A tryptophan stands out at the site we are looking at: a large aromatic side chain on a helix, in a patch rich in aspartate and glutamate. It belongs to our target, a polymerase nucleotidyl transferase domain-containing protein from Cyanobacteriota.

Here is the target: MEGSCPPTTSTVAAIRRRKRDQRIVLLRQQASALLMDHPNAHLWLFGSWARGDWDAFSDVDLLAIAPSRGEANRLAEAVLEAGMADDVLALSDQEWQERRTGDDPYWRAIGRDALRLSQP

And here is our starting nanobody: QVQLVETGGGLVQAGGSLRLSCAASGSSFRTYTMGWFRQAPGKEREFVATINYSGRRIYYADSVKGRFTISRDNGKNMVYLQMHSLKPEDTAIYYCAAGQGFSFRSESGVDYWGQGTQVTVSS

Co-folded model of the target and the binder:
């Protein structure tokens, strides 16, 4: 009978990628359902799940983006009401573009790492 | 159209305590990150604390960590800063702020500022 060995670093990385991919599939399904009521809006994942450095206690962080801040706020409230995320930021399309291409290191990091959940 | 009004500032002796309040009115308050900044005479306005809507994600400036506590009451649209063990270097105008994801050292993402309330800590 062949004994088991502890996973190698590359095996751990593969398991983590699979768990992250499974979470993202679930989030995309939830986003698709929610966005049926929010035309021209979209959702982005950011934070540790988007970066890949998540753990079992990591928050799900989303960006709610829409043509106006008001529409984005309504989507963000719907996301929180549905229990889909632990933290939701709301921006207009213009604000999102300005933030992720601007000078603020916080927003540049989010813009670099964010993953769109509402892709076809 | 969010309005922020701070109260609770005043004169206090070193080692004393104060509680600042910020009343928010207007649009939905729920999706905003709330926070406190302060500006001492002759210095740049600096970050003090932030709190997300649920109260689960809280950050403090190193200079106040362990002495100040931020909290919020979403039912009353209130944000609080409980200050203990006050030092003369805490003397400043304290500003309530509301915005999206503003960082520890950046005013970027702050949409609304209050008028400020003076805190003076005498030695």
């Amino acid at each position: 009978m062949e004994g088991s060995c502890p996973p190698t670093t590359s095996t751990v990385a593969a398991i983590r990628r699979r768990k992250r991919d499974q979470r993202i599939v679930l989030l995309r399904q939830q986003a698709s359902a929610l966005l049926m009521d929010h035309p021209n809006a979209h959702l982005w994942l950011f934070g540790s799940w988007a970066r890949g450095d998540w753990d079992a206690f990591s928050d799900v962080d989303l960006l709610a983006i829409a043509p106006s801040r008001g529409e984005a706020n309504r989507l963000a409230e719907a996301v929180l009401e549905a229990g889909m995320a632990d933290d939701v930021l709301a921006l207009s399309d213009q604000e999102w573009q300005e933030r992720r291409t601007g000078d603020d290191p916080y927003w540049r990091a989010i813009g670099r790492d964010a993953l769109r959940l509402s892709q076809p | 159209q969010v309005q922020l009004v701070e109260t609770g500032g005043g004169l206090v002796q070193a080692g004393g305590s104060l509680r600042l309040s910020c009343a928010a009115s207007g649009s939905s308050f729920r999706t905003y990150t709330m926070g406190w900044f302060r500006q001492a005479p002759g210095k740049e306005r600096e970050f003090v604390a932030t709190i997300n809507y649920s109260g689960r994600r809280i950050y403090y400036a190193d200079s106040v960590k362990g002495r100040f506590t931020i909290s919020r009451d979403n039912g009353k649209n209130m944000v609080y800063l409980q200050m203990h063990s006050l030092k003369p270097e805490d003397t400043a105008i304290y500003y309530c702020a509301a915005g999206q994801g503003f960082s520890f050292r950046s005013e970027s993402g702050v949409d609304y500022w209050g008028q400020g309330t003076q805190v003076t800590v005498s030695s």

Every structure and outcome here is a computed view of the interface, with no experiment behind it. Numbering runs sequentially along each chain, and "the parent" means the best design so far.

At the start, the binder's CDR1 hydrogen-bonds through S28 and T31 to target E77 and N73. In CDR2, Y53 rests on target L80, while R56 and R57 form salt bridges with target D59, D61 and D86. In CDR3, Q100 lies against target A90 and L91, and D111 pairs with target R69.

## Design 1: F102W

With F102W in place, the target is predicted to be engaged worse than by the parent. In CDR3, F102 has no stable partner, and the tryptophan only grazes target Y106 and W107. Binder N52 and S103 pick up target D87 and D104, but Q100 comes off target L91, so the larger ring may be shifting the loop. We keep the parent.

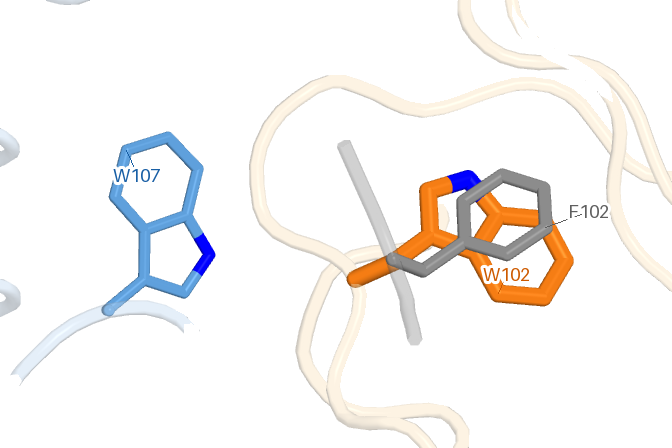
F102W beside target W107, with the old side chain gray, the new one orange and the target's residues blue. In every panel, a dashed line is a polar contact in that particular model; some don't hold up in repeat predictions, and the text doesn't count them.

## Design 2: Q100L and G109Y

The Q100L and G109Y variant may well bind about as tightly as the parent, the prediction says. Within CDR3, leucine gives up target A90 and L91 for R99, while tyrosine packs against target D104 and hydrogen-bonds to it. Binder R30 also gains a salt bridge to target E77. Gains and losses seem to cancel, and neither mutation is kept.

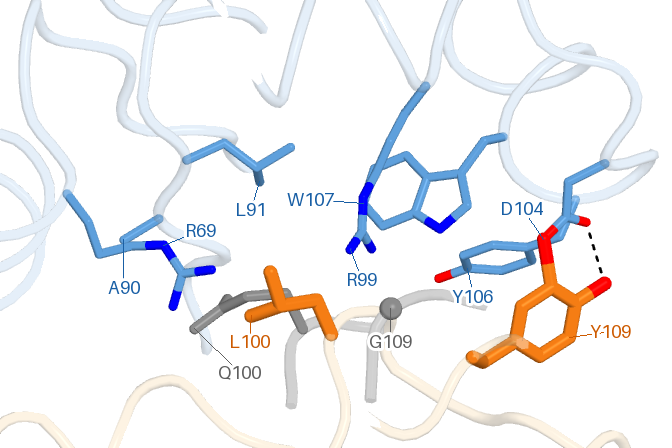
Q100L and G109Y among target residues including A90, L91, R99 and D104.

## Design 3: R30V and T31L

Once R30V and T31L are introduced, the nanobody becomes a weaker predicted binder. In CDR1, valine replaces a faint touch on target L80 and E81 with packing against E77. Leucine still meets target A76 but cannot make threonine's hydrogen bond to N73. Removing polar groups beside this largely polar helix is a plausible cost, though we cannot separate the mutations. Both are dropped.

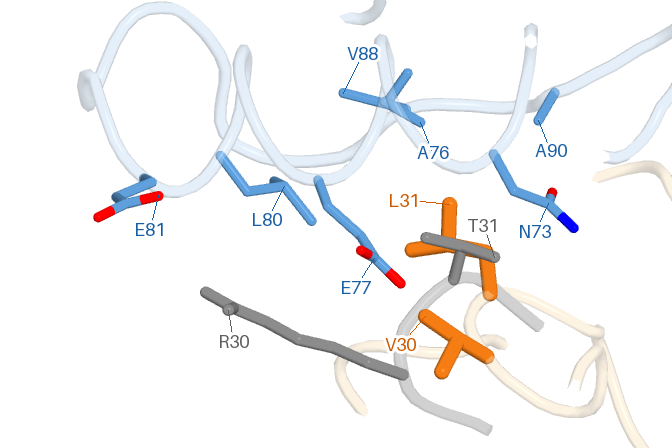
R30V and T31L with target N73, A76, E77, L80 and E81.

## Design 4: R56F

If the binder is given R56F, it is expected to bind far worse. The CDR2 arginine forms salt bridges with target D59 and D86, which an uncharged ring cannot do. That is the likely reason, but the variant cannot be placed reliably on the target, so its contacts are unknown. R56 stays.

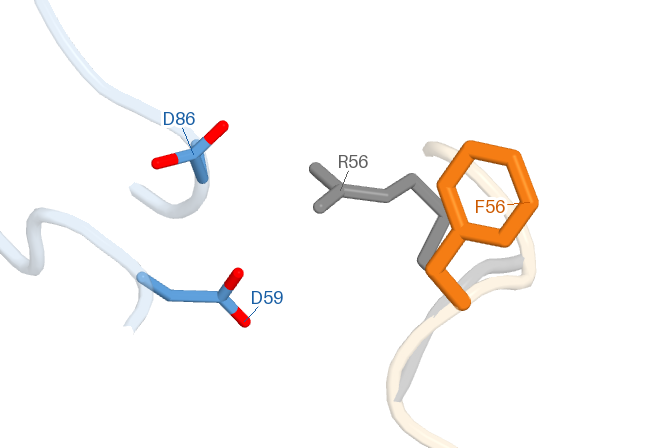
R56F near target D59 and D86, with the variant laid onto the parent's pose.

## Design 5: S28T and N52D

With S28T and N52D in place, modelled binding is far worse than the parent's. In the parent, S28 in CDR1 hydrogen-bonds to target E77, and N52 in CDR2 brushes target D87. A new negative charge beside that aspartate could be repelled, but with paired mutations and no trustworthy pose, this is conjecture. We keep neither.

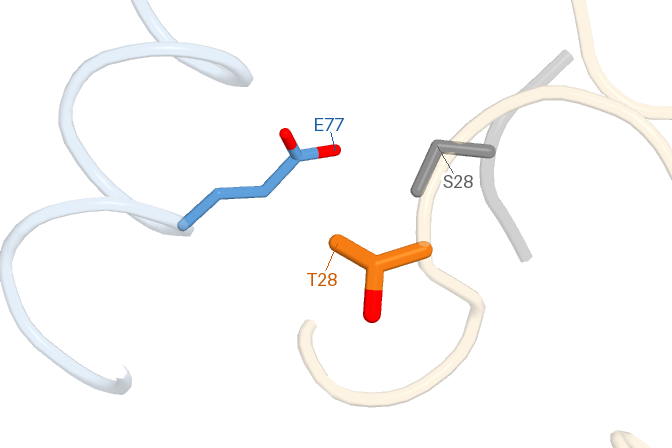
S28T beside target E77.

## Design 6: S103Y and G109R

Taken together, S103Y and G109R may well give tighter predicted binding than the parent. In CDR3, tyrosine turns a glancing touch on target Y106 into packing. Arginine, where glycine had no lasting contact, also leans on Y106 and forms a salt bridge with target D104. These gains appear to outweigh the loss of binder S28's hydrogen bond to target E77 and of Q100's hold on target A90. This becomes the parent.

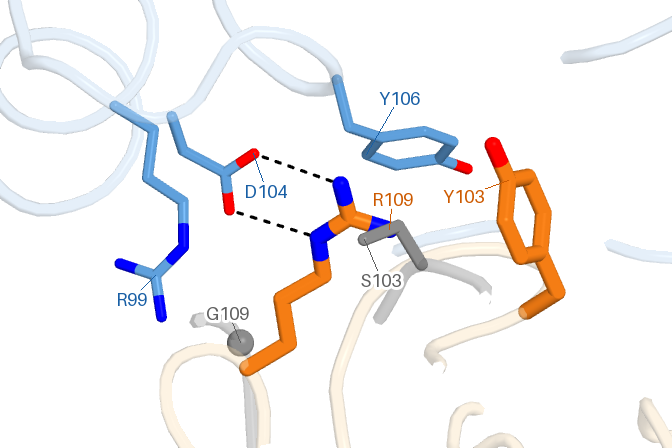
S103Y and G109R with target R99, D104 and Y106.

## Design 7: F102L and D111Y

Once F102L and D111Y enter CDR3, computed binding becomes far weaker. Notice that in our current parent, F102 nestles among target F46, D61, D87 and L89, with a backbone hydrogen bond to Y106. Leucine retains all of that. Y111 rests on target R69 and hydrogen-bonds to R99, but the salt bridge to R69 is gone. The lost charge pair may be responsible, or leucine may fill the space less well. The parent stands.

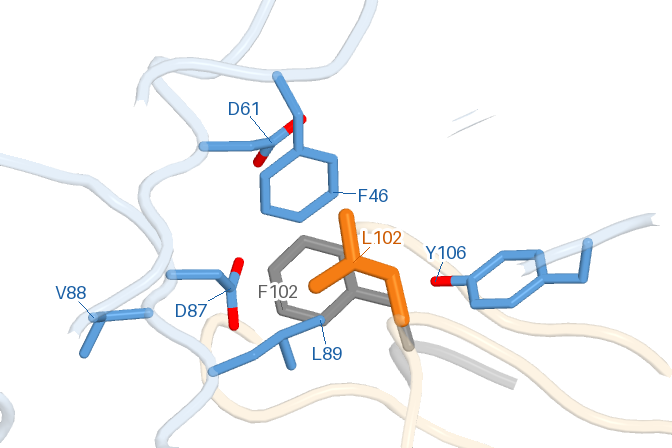
F102L among target F46, D61, D87, L89 and Y106.

## Design 8: Q100V

Give the binder Q100V, and it is predicted to bind better. This CDR3 glutamine was touching only target L91. Valine fits against target L89, L91 and W107, our opening tryptophan, and adds a backbone hydrogen bond to R99. A compact, nonpolar side chain seems to suit this hydrophobic patch. We carry Q100V forward.

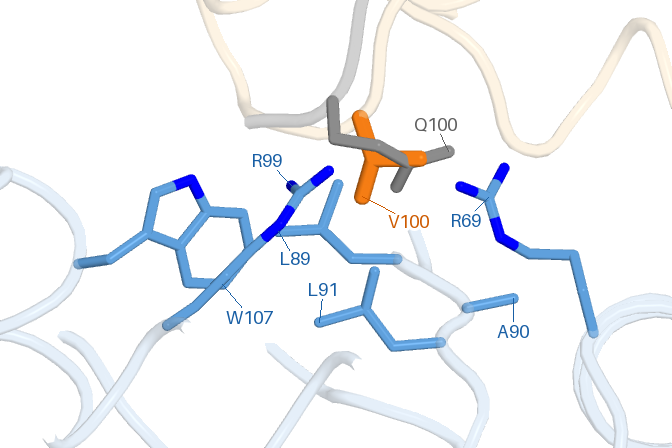
Q100V with target L89, L91, R99 and W107.

## Design 9: R56F

With R56F placed in this newer parent, predicted engagement of the target is worse. This time we can inspect the contacts: arginine's salt bridges to target D59 and D86 vanish, and the ring scarcely reaches D86. These acidic loops apparently call for a positive charge, and we retain R56.

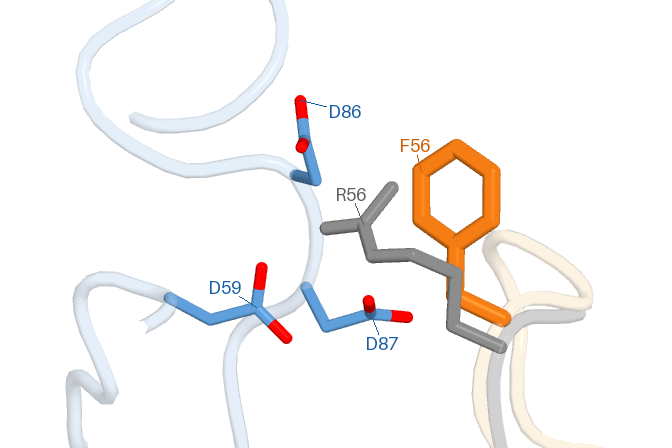
R56F beside target D59, D86 and D87.

## Design 10: F102W and R105Y

As modelled, the F102W and R105Y variant may well bind as tightly as the parent. Tryptophan reproduces phenylalanine's contacts around target F46 and L89, while binder position 105, also in CDR3, has no consistent partner before or after. Binder R30 gains packing against target E77, to no evident benefit. The parent is unchanged.

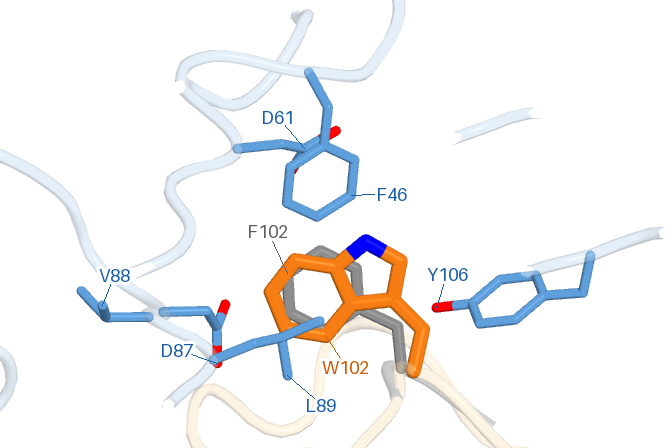
F102W among target F46, D61, D87, L89 and Y106.

## Design 11: F102W

Once F102W is introduced alone, predicted binding becomes neither appreciably tighter nor weaker. The tryptophan keeps the existing contacts, reaches target V88 and hydrogen-bonds to D61, so extra contacts need not mean a better design. The same mutation hurt the starting nanobody, which suggests that its effect depends on the surrounding loop. We stay with F102.

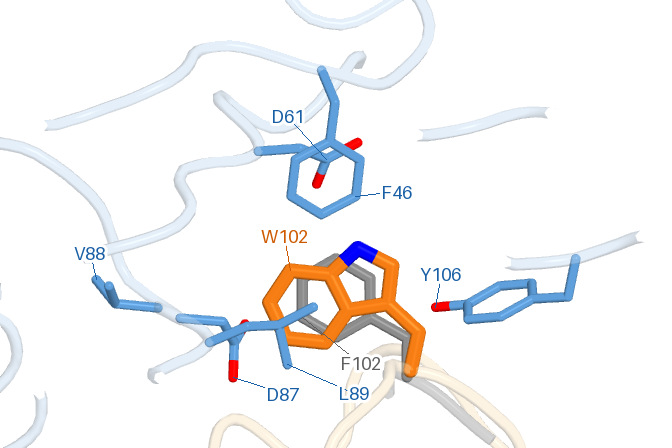
F102W with target F46, D61, D87, V88, L89 and Y106.

## Design 12: M34I and N52S

If the binder is given M34I and N52S, it is expected to bind better. Where asparagine only skimmed target D87, the shorter serine hydrogen-bonds to it, and binder S54 now settles against target D86. Perhaps the smaller residue lets CDR2 sit closer. Position 34 in CDR1 stays out of the interface but could influence loop shape, so the credit belongs to the pair. Both go into the parent.

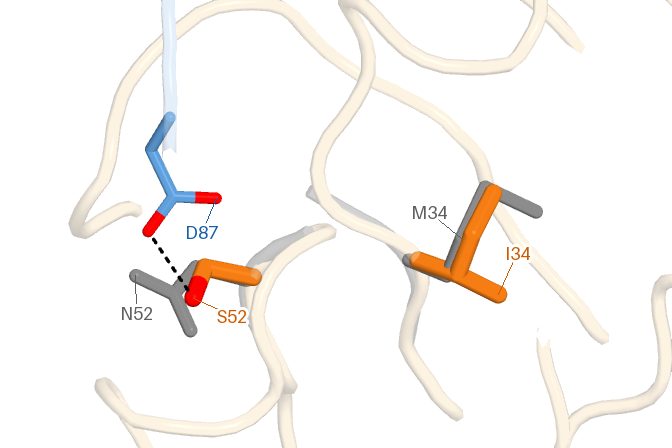
N52S and M34I, shown with target D87.

## Design 13: Y32M and F102Y

With Y32M and F102Y in place, the target is engaged far worse in the prediction. Methionine loses the CDR1 tyrosine's hydrogen bond to target R69. The whole binder sits differently, with Y102 leaving the pocket around target F46 for E77 and L80. The added hydroxyl may fit that pocket poorly, or Y32 may be an anchor. We discard both.

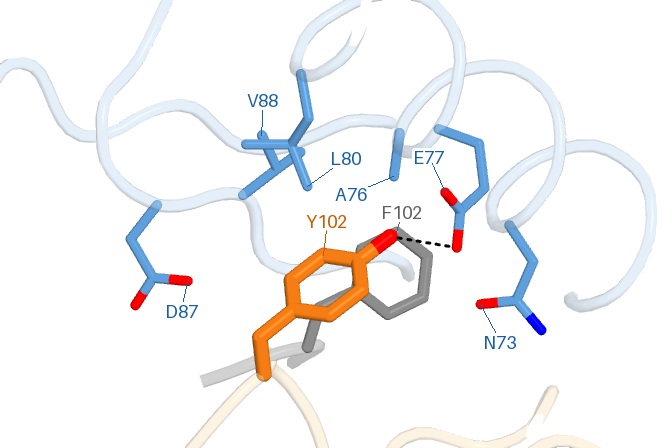
F102Y near target E77 and L80, with the parent laid onto the new pose.

## Design 14: V100N and Y103V

The V100N and Y103V variant is computed to bind less tightly than the parent. Polar asparagine keeps target W107 but loses L89, L91 and the backbone hydrogen bond to R99. Valine at 103 hardly reaches target Y106. Binder F102 gains target V88, but thinner CDR3 packing overall probably explains the decline. Neither mutation is retained.

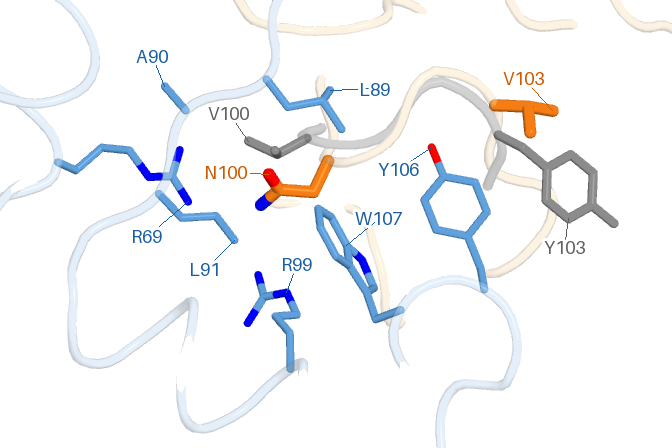
V100N and Y103V with target L89, L91, R99, Y106 and W107.

## Design 15: T31V

Once T31V is introduced, the nanobody is predicted to become a weaker binder. This swaps a hydroxyl for a methyl in CDR1, trading the hydrogen bond to target N73 for contact with A76. Farther away, binder V100 loses its backbone bond to target R99, although an unfavorable approach of binder R109 to that arginine also disappears. The hydroxyl seems to matter, consistent with design 3, and T31 stays.

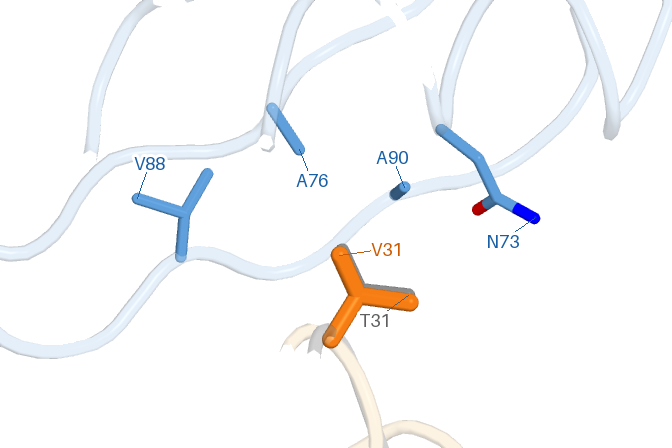
T31V with target N73, A76, V88 and A90.

## Design 16: R30S and V100N

Give the binder R30S and V100N, and the expected binding is far worse. In this parent, CDR1's R30 forms salt bridges with target E77 and E81 and lies across L80. Serine, short and neutral, holds none of them. N100 keeps only target L91, and the pose changes. Weakening CDR1 and CDR3 together may unseat the binder. We keep the parent.

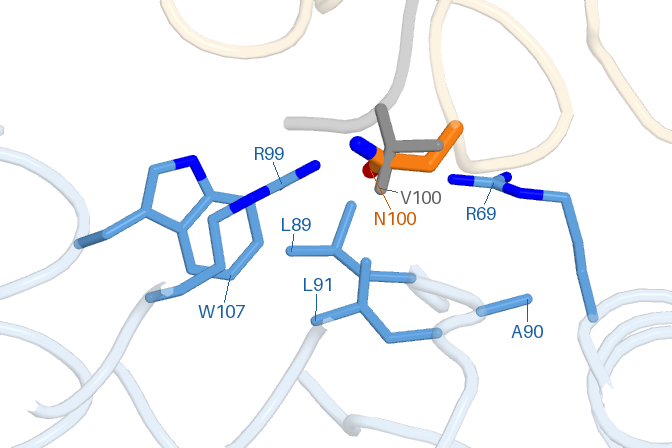
V100N with target L89, L91, R99 and W107.

## Design 17: Y53H and F102A

With Y53H and F102A in place, modelled engagement is far worse than the parent's. Alanine gives up the ring's packing and the bond to target Y106, making only a backbone-to-backbone hydrogen bond with V88. Histidine meets target N73, whereas Y53 had a backbone bond to target D87. Binder S52, S54 and R57 also lose contacts with the acidic loops. Both CDR2 and CDR3 seem disturbed, with neither mutation isolated as the cause, and both are dropped.

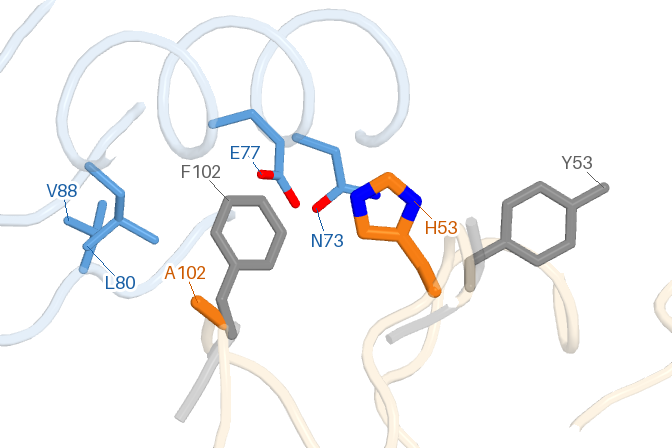
Y53H and F102A near target N73, E77, L80 and V88, with the parent laid onto the new pose.

## What the target wants

Our best is design 12, which carries M34I, N52S, Q100V, S103Y and G109R. It is predicted to bind far better than the start, with a confidently modelled interface.

Here is its sequence: QVQLVETGGGLVQAGGSLRLSCAASGSSFRTYTIGWFRQAPGKEREFVATISYSGRRIYYADSVKGRFTISRDNGKNMVYLQMHSLKPEDTAIYYCAAGVGFYFRSESRVDYWGQGTQVTVSS

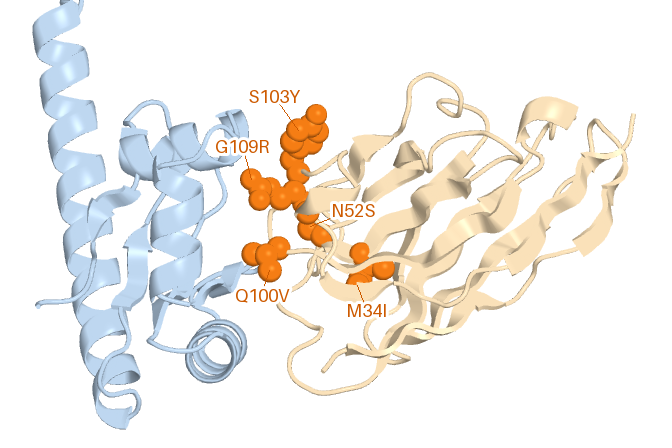
The final complex, with the target pale blue, the binder pale orange and side chains that differ from the start as orange spheres.

In CDR3, the predictions favor a compact hydrophobic residue at 100, against target L89, L91 and W107. They favor phenylalanine at 102, among target F46, D61, D87 and L89, with tryptophan comparable in the remodelled loop. Binder Y103 and R109 help as a pair, covering target Y106 and D104.

Around that core, they favor matching charges and small hydroxyl groups. The clearest cases are binder R56 facing target D59 and D86, and binder T31 bonding to target N73. Support for binder R30 at target E77 and E81, S52 at target D87, and Y32 and D111 at target R69 comes only from paired mutations. Binder R57 pairs with target D59 and D61 but was never varied.

So the predictions advise against replacing those polar partners with hydrophobic groups. More tentatively, they disfavor an acid at binder position 52, asparagine at 100, and tyrosine or a smaller, nonaromatic side chain at 102.